Scientist: A loop proline stands out at this site, with side chains from a binder helix clustered around its ring. It belongs to our target, a bacterial DUF4313 domain-containing protein.

The target sequence is: MKKHLEMESRFSGKVTLELEINSYMDNNRLYIGLVEVGGEYPEPFADLTVNISAPCPDYCGYVDTNNCPELEGFIEKHGLGEFTGLMGGSGFCSYPLYLFNPEKLREAAPEDMELFERTVMGITPERQKEERRAL

The starting minibinder is: MKIPEKILEKLKKIADPNFLSLFKDGIVEIDEDGKLYLNEDFVKDNPALKKVLKEILEIYQRKIKELEQ

Here is the predicted structure of the unmutated complex.
């Protein structure tokens, strides 16, 4: 069951959101979307990430602050990730690179994250345990 | 032309301008063998930046190898 995460929107006031976690089809990068809940039907609210050409390490994402400046505060409020200090460019825009916390993403959208990690990253519970011992 | 200069010339064609600025700041350098490395003294107070930069360097290192083929 997805976690309900609140955000203060400049235009809508307080909104209740769920994370949609998937991958971008062209490069398998982490996609995070925001879905507004509490109405009759879930409605797309915004894309949290944007898919630009700059390099994007695993569990990172460029945040779409050009369309929704409140996203940085939302990420930090809910402990979803931290700003790396790096920016990436696309056209005339710059986007902040965030390192997301996989444990927080799994808590917020457990089924989405399980599918993403299993199918896109090839990560299973046994493989995660093995990788931790190797560190 | 020396190897670090050749690598930087390739990076100027493919790399994000924000990454290239890290060379001006001395945060990222290229050794005599053409390997990208992080000057960790500049980032030791920012663990997220340090981790992410090491992974970005690996990504660019692979892209440079691909151009050499």
């Amino acid at each position: 069951m997805k976690k309900h995460l609140e955000m203060e929107s400049r235009f809508s006031g307080k909104v209740t959101l769920e994370l949609e976690i998937n991958s971008y089809m062209d490069n398998n990068r982490l996609y995070i979307g925001l879905v507004e809940v509490g109405g009759e039907y879930p409605e797309p609210f915004a894309d949290l990430t944007v898919n630009i050409s700059a390099p994007c390490p695993d569990y990172c994402g460029y945040v779409d602050t050009n369309n929704c400046p409140e996203l940085e505060g939302f990420i930090e409020k809910h402990g979803l990730g931290e700003f790396t200090g790096l920016m990436g460019g696309s056209g005339f825009c710059s986007y902040p690179l965030y390192l997301f916390n996989p444990e927080k993403l799994r808590e917020a959208a457990p089924e989405d994250m399980e599918l993403f990690e299993r199918t896109v990253m090839g990560i299973t519970p046994e493989r995660q345990k093995e990788e931790r011992r190797a560190l | 032309m020396k190897i670090p200069e050749k690598i930087l010339e390739k990076l100027k064609k493919i790399a994000d301008p924000n990454f290239l600025s890290l060379f001006k700041d001395g945060i990222v350098e290229i050794d005599e063998d053409g390997k990208l490395y992080l000057n960790e003294d500049f980032v030791k107070d920012n663990p997220a930046l340090k981790k992410v930069l090491k992974e970005i360097l690996e990504i660019y290192q692979r892209k440079i190898k691909e151009l050499e083929q």

Colleague: That is the target's Pro55. The structures and effects we discuss are a model's predictions, plausible but untested by experiment. The binder's third helix lies across target Pro55 and Pro57 and a largely nonpolar patch formed by Cys60, Thr84, Leu86 and Leu99. Elsewhere, binder Asn18 rests on target Met87, and binder Asp16 hydrogen-bonds to the backbone of target Gly89.

Scientist: With the starting design as our incumbent, the best so far, what does p.Ala48Gln do in the third helix?

Colleague: It is predicted to diminish binding. Alanine only grazes target Glu82 and Leu99. Glutamine settles against Leu99, but binder Leu49 loses target Leu86 and binder Ile56 loses target Pro55, so accommodating it may unseat the helix.

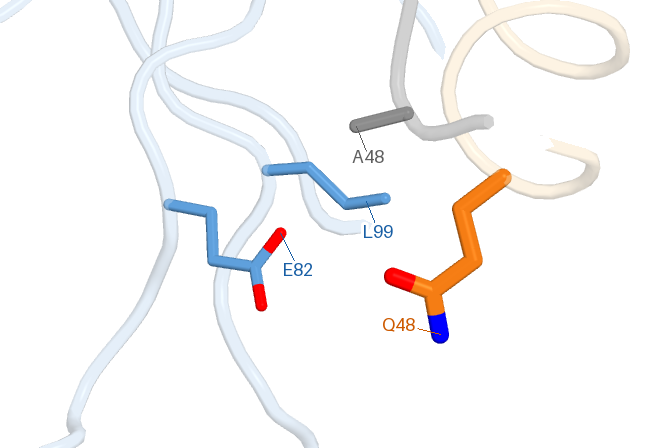
The p.Ala48Gln substitution, old side chain in gray and new in orange, with target Glu82 and Leu99 in blue. Here and below, any dashes link polar atoms that lie close in one sampled model; the discussion ignores those that don't recur across predictions.

Scientist: And next door, p.Leu49Asn?

Colleague: This variant is expected to be a much weaker binder. Leucine touches target Thr84 and Leu86, whereas asparagine keeps only Thr84. A polar amide is probably a poor partner for the target's leucine.

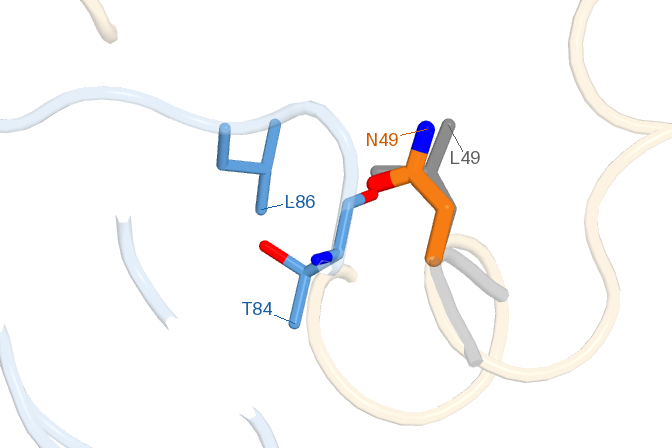
The p.Leu49Asn substitution beside target Thr84 and Leu86.

Scientist: Farther along that helix, how does p.Ile59Arg fare?

Colleague: It is predicted to diminish binding sharply. Isoleucine leans on target Pro55, but with the long, positively charged arginine there is no reliable bound arrangement from which to read new contacts.

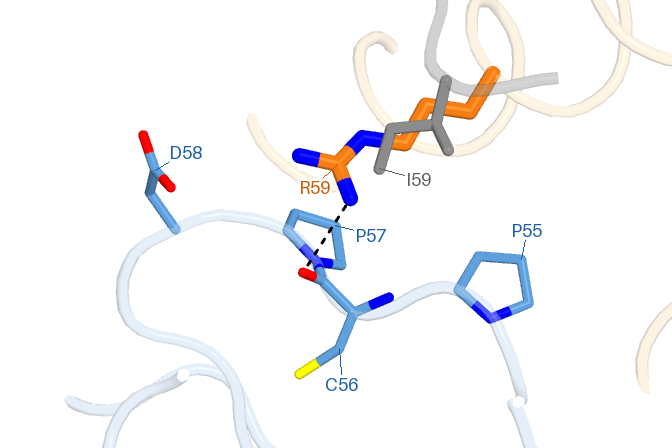
The p.Ile59Arg substitution with the target loop from Pro55 to Asp58.

Scientist: What about p.Ile56Val?

Colleague: Expect a much weaker binder. This third-helix isoleucine spans target Pro55 and Pro57, while valine, one carbon smaller, reaches only Pro57. Binder Asp16 also loses target Ala54, and binder Leu49 loses target Leu86, suggesting that the disturbance spreads.

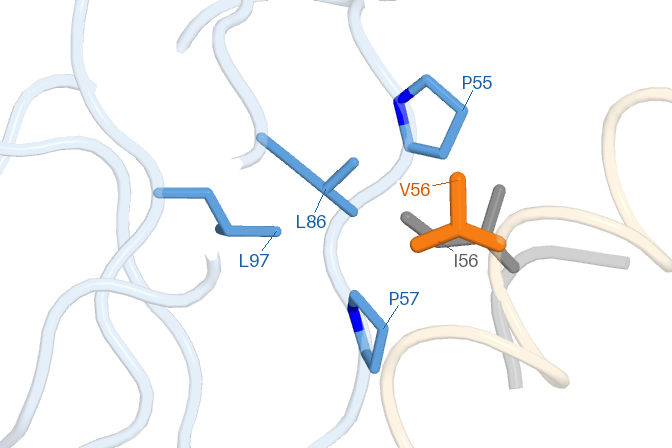
The p.Ile56Val substitution among target Pro55, Pro57, Leu86 and Leu97.

Scientist: And a larger residue there, p.Ile56Phe?

Colleague: That is also predicted to diminish binding greatly. Isoleucine's fit against the target prolines gives way to an uncertain placement of the binder. The rigid ring may be too bulky for the space.

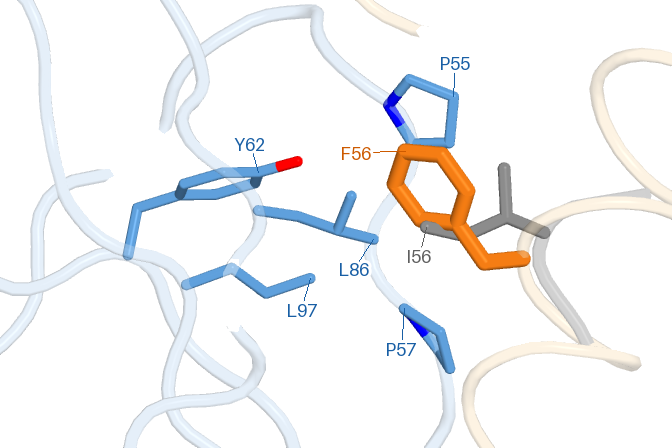
The p.Ile56Phe substitution with target Pro55, Pro57, Tyr62, Leu86 and Leu97.

Scientist: What happens in the second helix with p.Asn18His?

Colleague: Histidine is predicted to boost binding, and this variant becomes the incumbent. It keeps asparagine's contact with target Met87 and adds a hydrogen bond to target Ser94. Its ring offers both a flat packing face and hydrogen-bonding nitrogens, which apparently outweighs binder Leu49 slipping off target Thr84.

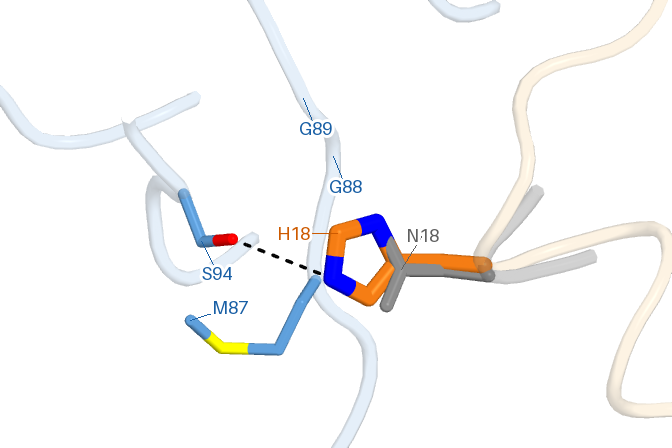
The p.Asn18His substitution near target Met87, Gly88, Gly89 and Ser94.

Scientist: From that incumbent, what does p.His18Lys give?

Colleague: A much weaker binder is expected. The complex cannot be modelled with confidence, so what replaces histidine's contacts with target Met87 and Ser94 is unclear. A flexible, charged chain is plausibly a poor substitute for the ring.

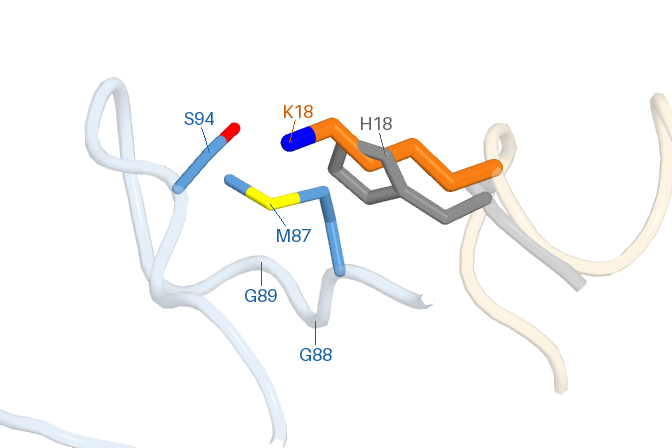
The p.His18Lys variant laid onto the earlier design's pose, near target Met87 and Ser94.

Scientist: Back in the third helix, how about p.Ile56Ala?

Colleague: It is predicted to diminish binding severely. No dependable pose emerges, but a lone methyl group seems too small to bridge target Pro55 and Pro57 as isoleucine does.

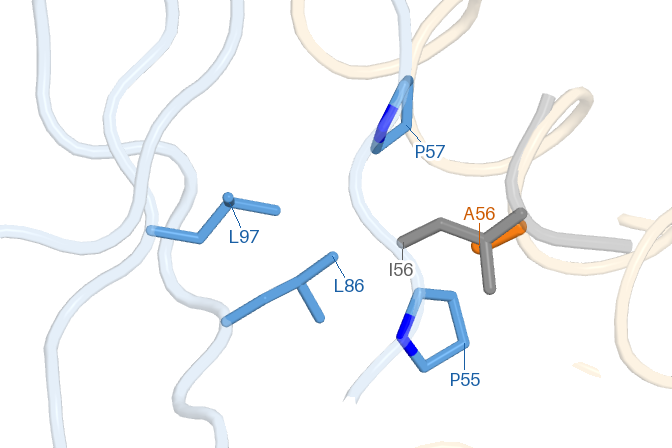
The p.Ile56Ala substitution with target Pro55, Pro57, Leu86 and Leu97.

Scientist: A helical turn earlier, what comes of p.Val52Phe?

Colleague: The variant is expected to be a far weaker binder. Valine nestles among target Cys60, Thr84 and Leu99. With phenylalanine the binder's position is unresolved, perhaps because that hollow cannot hold a ring.

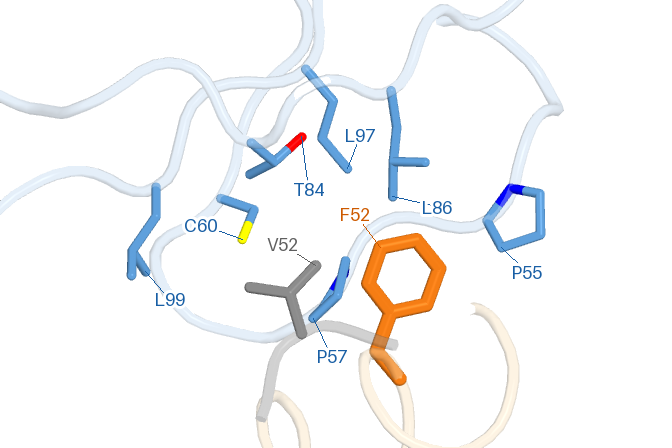
The p.Val52Phe substitution amid target residues including Cys60, Thr84 and Leu99.

Scientist: What is the effect of p.Ile59Val?

Colleague: It is predicted to diminish binding substantially. Valine still touches target Pro55, and the changes lie elsewhere. Binder Leu49 trades target Leu86 for Thr84, binder Val52 loses target Thr84, and binder His18 gains target Gly88. The binder may sit differently, though these contacts do not clearly explain so large an effect.

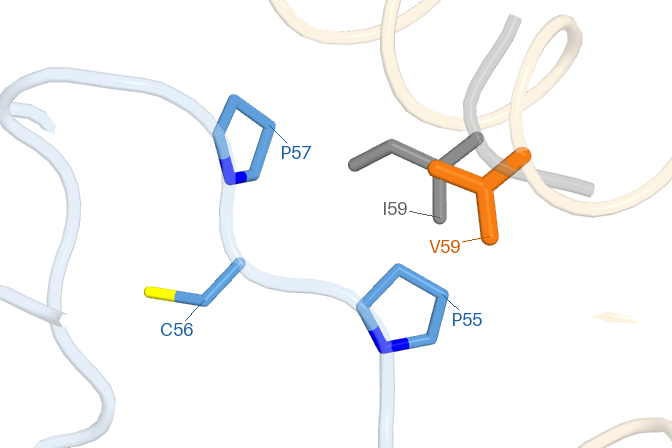
The p.Ile59Val substitution beside target Pro55, Cys56 and Pro57.

Scientist: How does p.Ile56Glu compare with the incumbent?

Colleague: It is expected to be a much weaker binder. There is no trustworthy pose to inspect, but glutamate would put a charge where isoleucine meets the target's nonpolar proline rings, and stripping water from a carboxylate is costly.

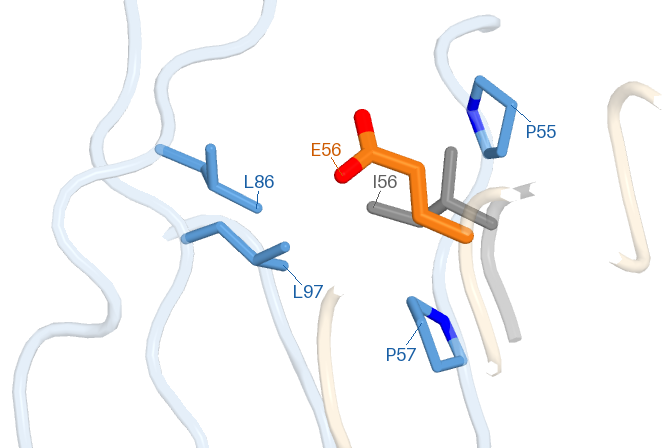
The p.Ile56Glu variant laid onto the earlier design's pose, with target Pro55, Pro57, Leu86 and Leu97.

Scientist: And p.Tyr60Asn, on the same helix?

Colleague: That substitution is predicted to diminish binding greatly. Tyrosine lies against target Pro55, while the asparagine variant has no convincing placement. Aromatic rings pair well with proline, and a small amide probably cannot supply that surface.

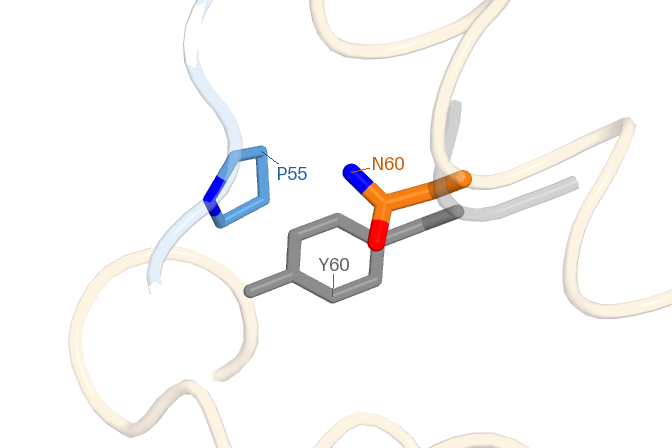
The p.Tyr60Asn substitution next to target Pro55.

Scientist: What does p.Val52Tyr do?

Colleague: Expect a far weaker binder. Valine's seat against target Cys60, Thr84 and Leu99 gives way to an ill-defined complex. As with phenylalanine, crowding is a likely cause, and tyrosine adds a hydroxyl that needs a partner.

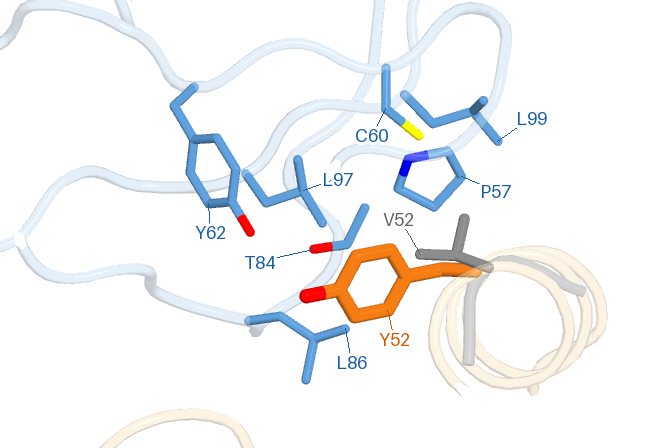
The p.Val52Tyr variant laid onto the earlier design's pose, with target residues including Cys60, Thr84 and Leu99.

Scientist: How about p.Ile59Glu?

Colleague: Predicted binding is essentially unchanged, so the incumbent stays. Glutamate keeps the contact with target Pro55, and binder Leu49 regains target Thr84. Glutamate's methylenes may cover the proline while its charge stays in water. Given the valine and arginine results, reach and charge may both matter here.

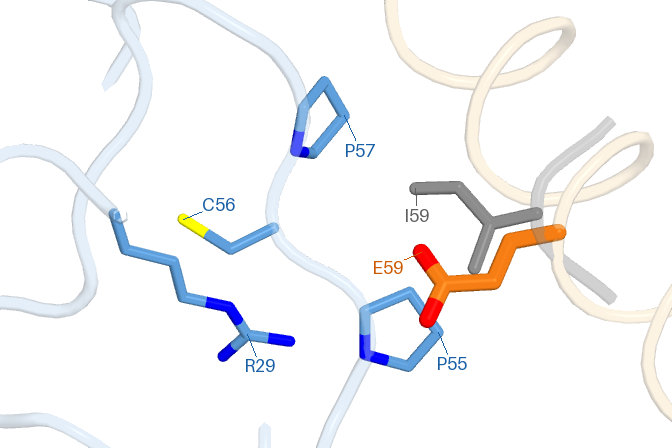
The p.Ile59Glu substitution with target Arg29, Pro55, Cys56 and Pro57.

Scientist: In the second helix, what follows from p.His18Gln?

Colleague: Glutamine is predicted to diminish binding sharply. It stays against target Met87 but lacks the hydrogen bond to target Ser94, just as the original asparagine does. Both amides can form hydrogen bonds, so histidine's advantage probably lies in its geometry.

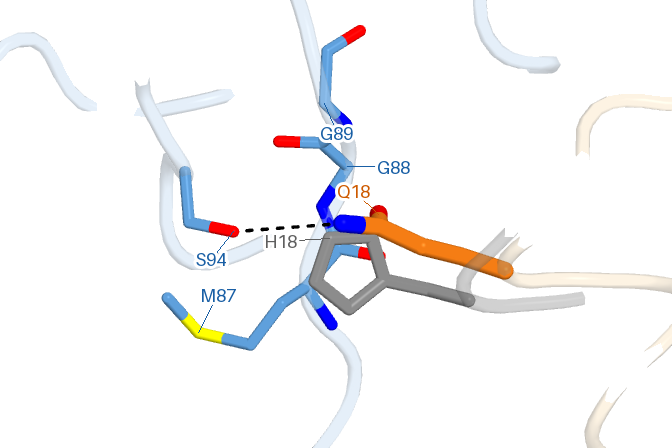
The p.His18Gln substitution near target Met87, Gly88, Gly89 and Ser94.

Scientist: And p.Val52Thr?

Colleague: This is expected to be a much weaker binder. Threonine touches target Pro57 instead of Cys60, Thr84 and Leu99, although binder Leu49 picks up Thr84. Since threonine is nearly valine's shape, with a hydroxyl replacing a methyl, the hollow seems to demand nonpolar character as well as modest size.

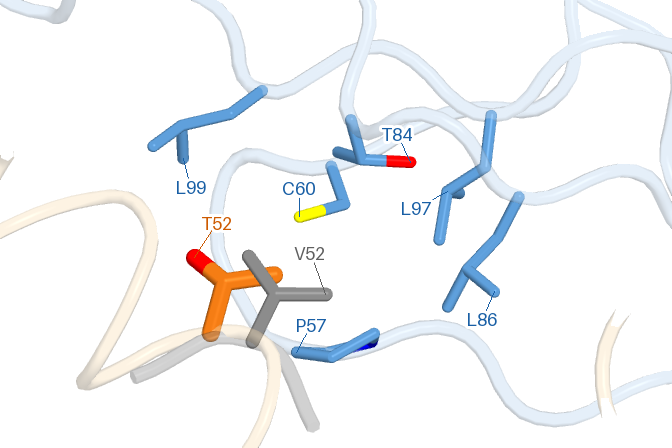
The p.Val52Thr substitution amid target residues including Pro57, Cys60, Thr84 and Leu99.

Scientist: What comes of p.Leu49Phe?

Colleague: It is expected to be a stronger binder and becomes the incumbent, with His18 retained. Where leucine touches only target Leu86 in the previous incumbent, phenylalanine covers Thr84, Gly85 and Leu86. Binder Val52 also gains target Pro57 and Leu86, and binder His18 gains target Gly88. Glycine leaves the target's backbone accessible, which may suit a broad, flat ring.

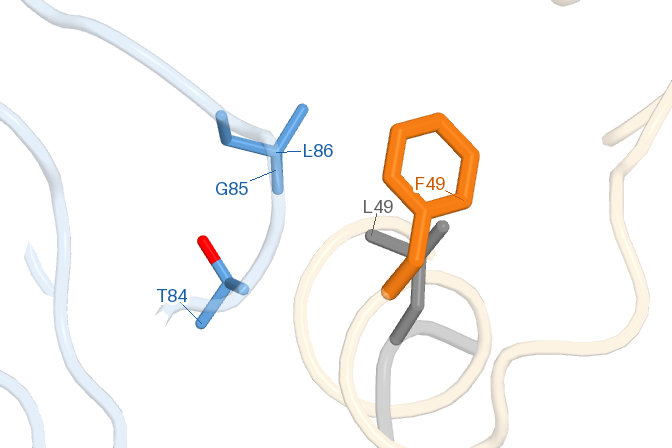
The p.Leu49Phe substitution beside target Thr84, Gly85 and Leu86.

Scientist: On that background, what about p.Glu55Gln?

Colleague: It is predicted to leave binding about the same and is not carried forward. Both side chains reach from the third helix to target Pro57, so the negative charge appears to matter little.

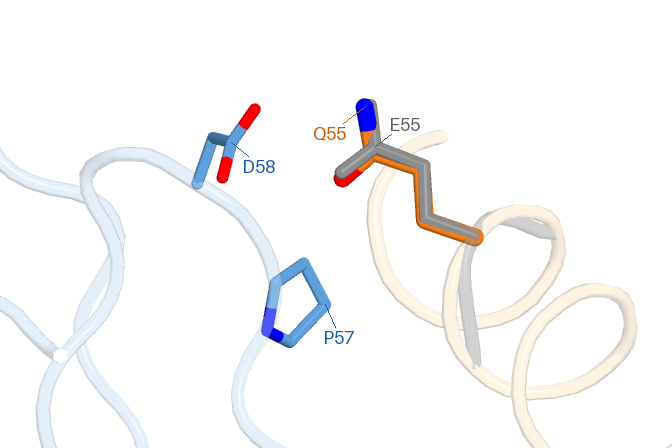
The p.Glu55Gln substitution near target Pro57 and Asp58.

Scientist: How does p.Ile56Val behave with the binder's His18 and Phe49 in place?

Colleague: It is predicted to diminish binding, though less drastically than in the starting design. Valine now keeps both target Pro55 and Pro57, so the contacts alone do not explain the loss. It may simply fill the space less completely.

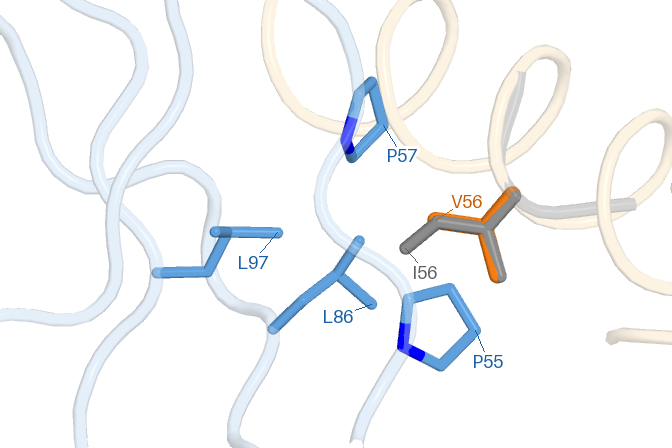
The p.Ile56Val substitution with target Pro55, Pro57, Leu86 and Leu97.

Scientist: Which design comes out best overall?

Colleague: The p.Asn18His/p.Leu49Phe variant, which has a confidently modelled interface and is expected to be a much stronger binder than the starting design.

Its sequence is: MKIPEKILEKLKKIADPHFLSLFKDGIVEIDEDGKLYLNEDFVKDNPAFKKVLKEILEIYQRKIKELEQ

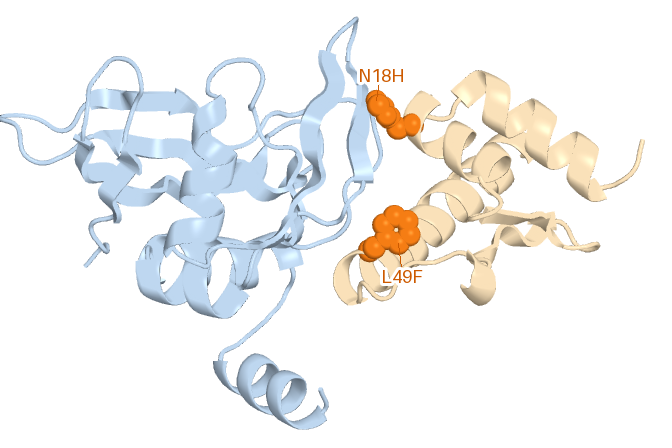
The whole final complex, with the target in pale blue, the binder in pale orange and the side chains from p.Asn18His/p.Leu49Phe as orange spheres.

Scientist: So what does this target want from a binder?

Colleague: The predictions favor a closely fitted, mostly nonpolar helix face. That means a broad aromatic at binder position 49 over target Thr84 to Leu86, a compact valine at 52 by target Cys60 and Leu99, isoleucine at 56 across the target prolines, and tyrosine at 60 against target Pro55. Beyond that helix, they favor histidine at binder position 18, which both rests on target Met87 and hydrogen-bonds to target Ser94. Binder Asp16 and Leu53 also sit in the interface, but no variant tests them.

There is some latitude at binder position 55, which accepts glutamine, and at 59, which accepts glutamate but not valine or arginine. Elsewhere on the binder, the predictions argue against lysine or glutamine at 18, glutamine at 48, asparagine at 49 or 60, rings or a hydroxyl at 52, and smaller, aromatic or acidic replacements at 56.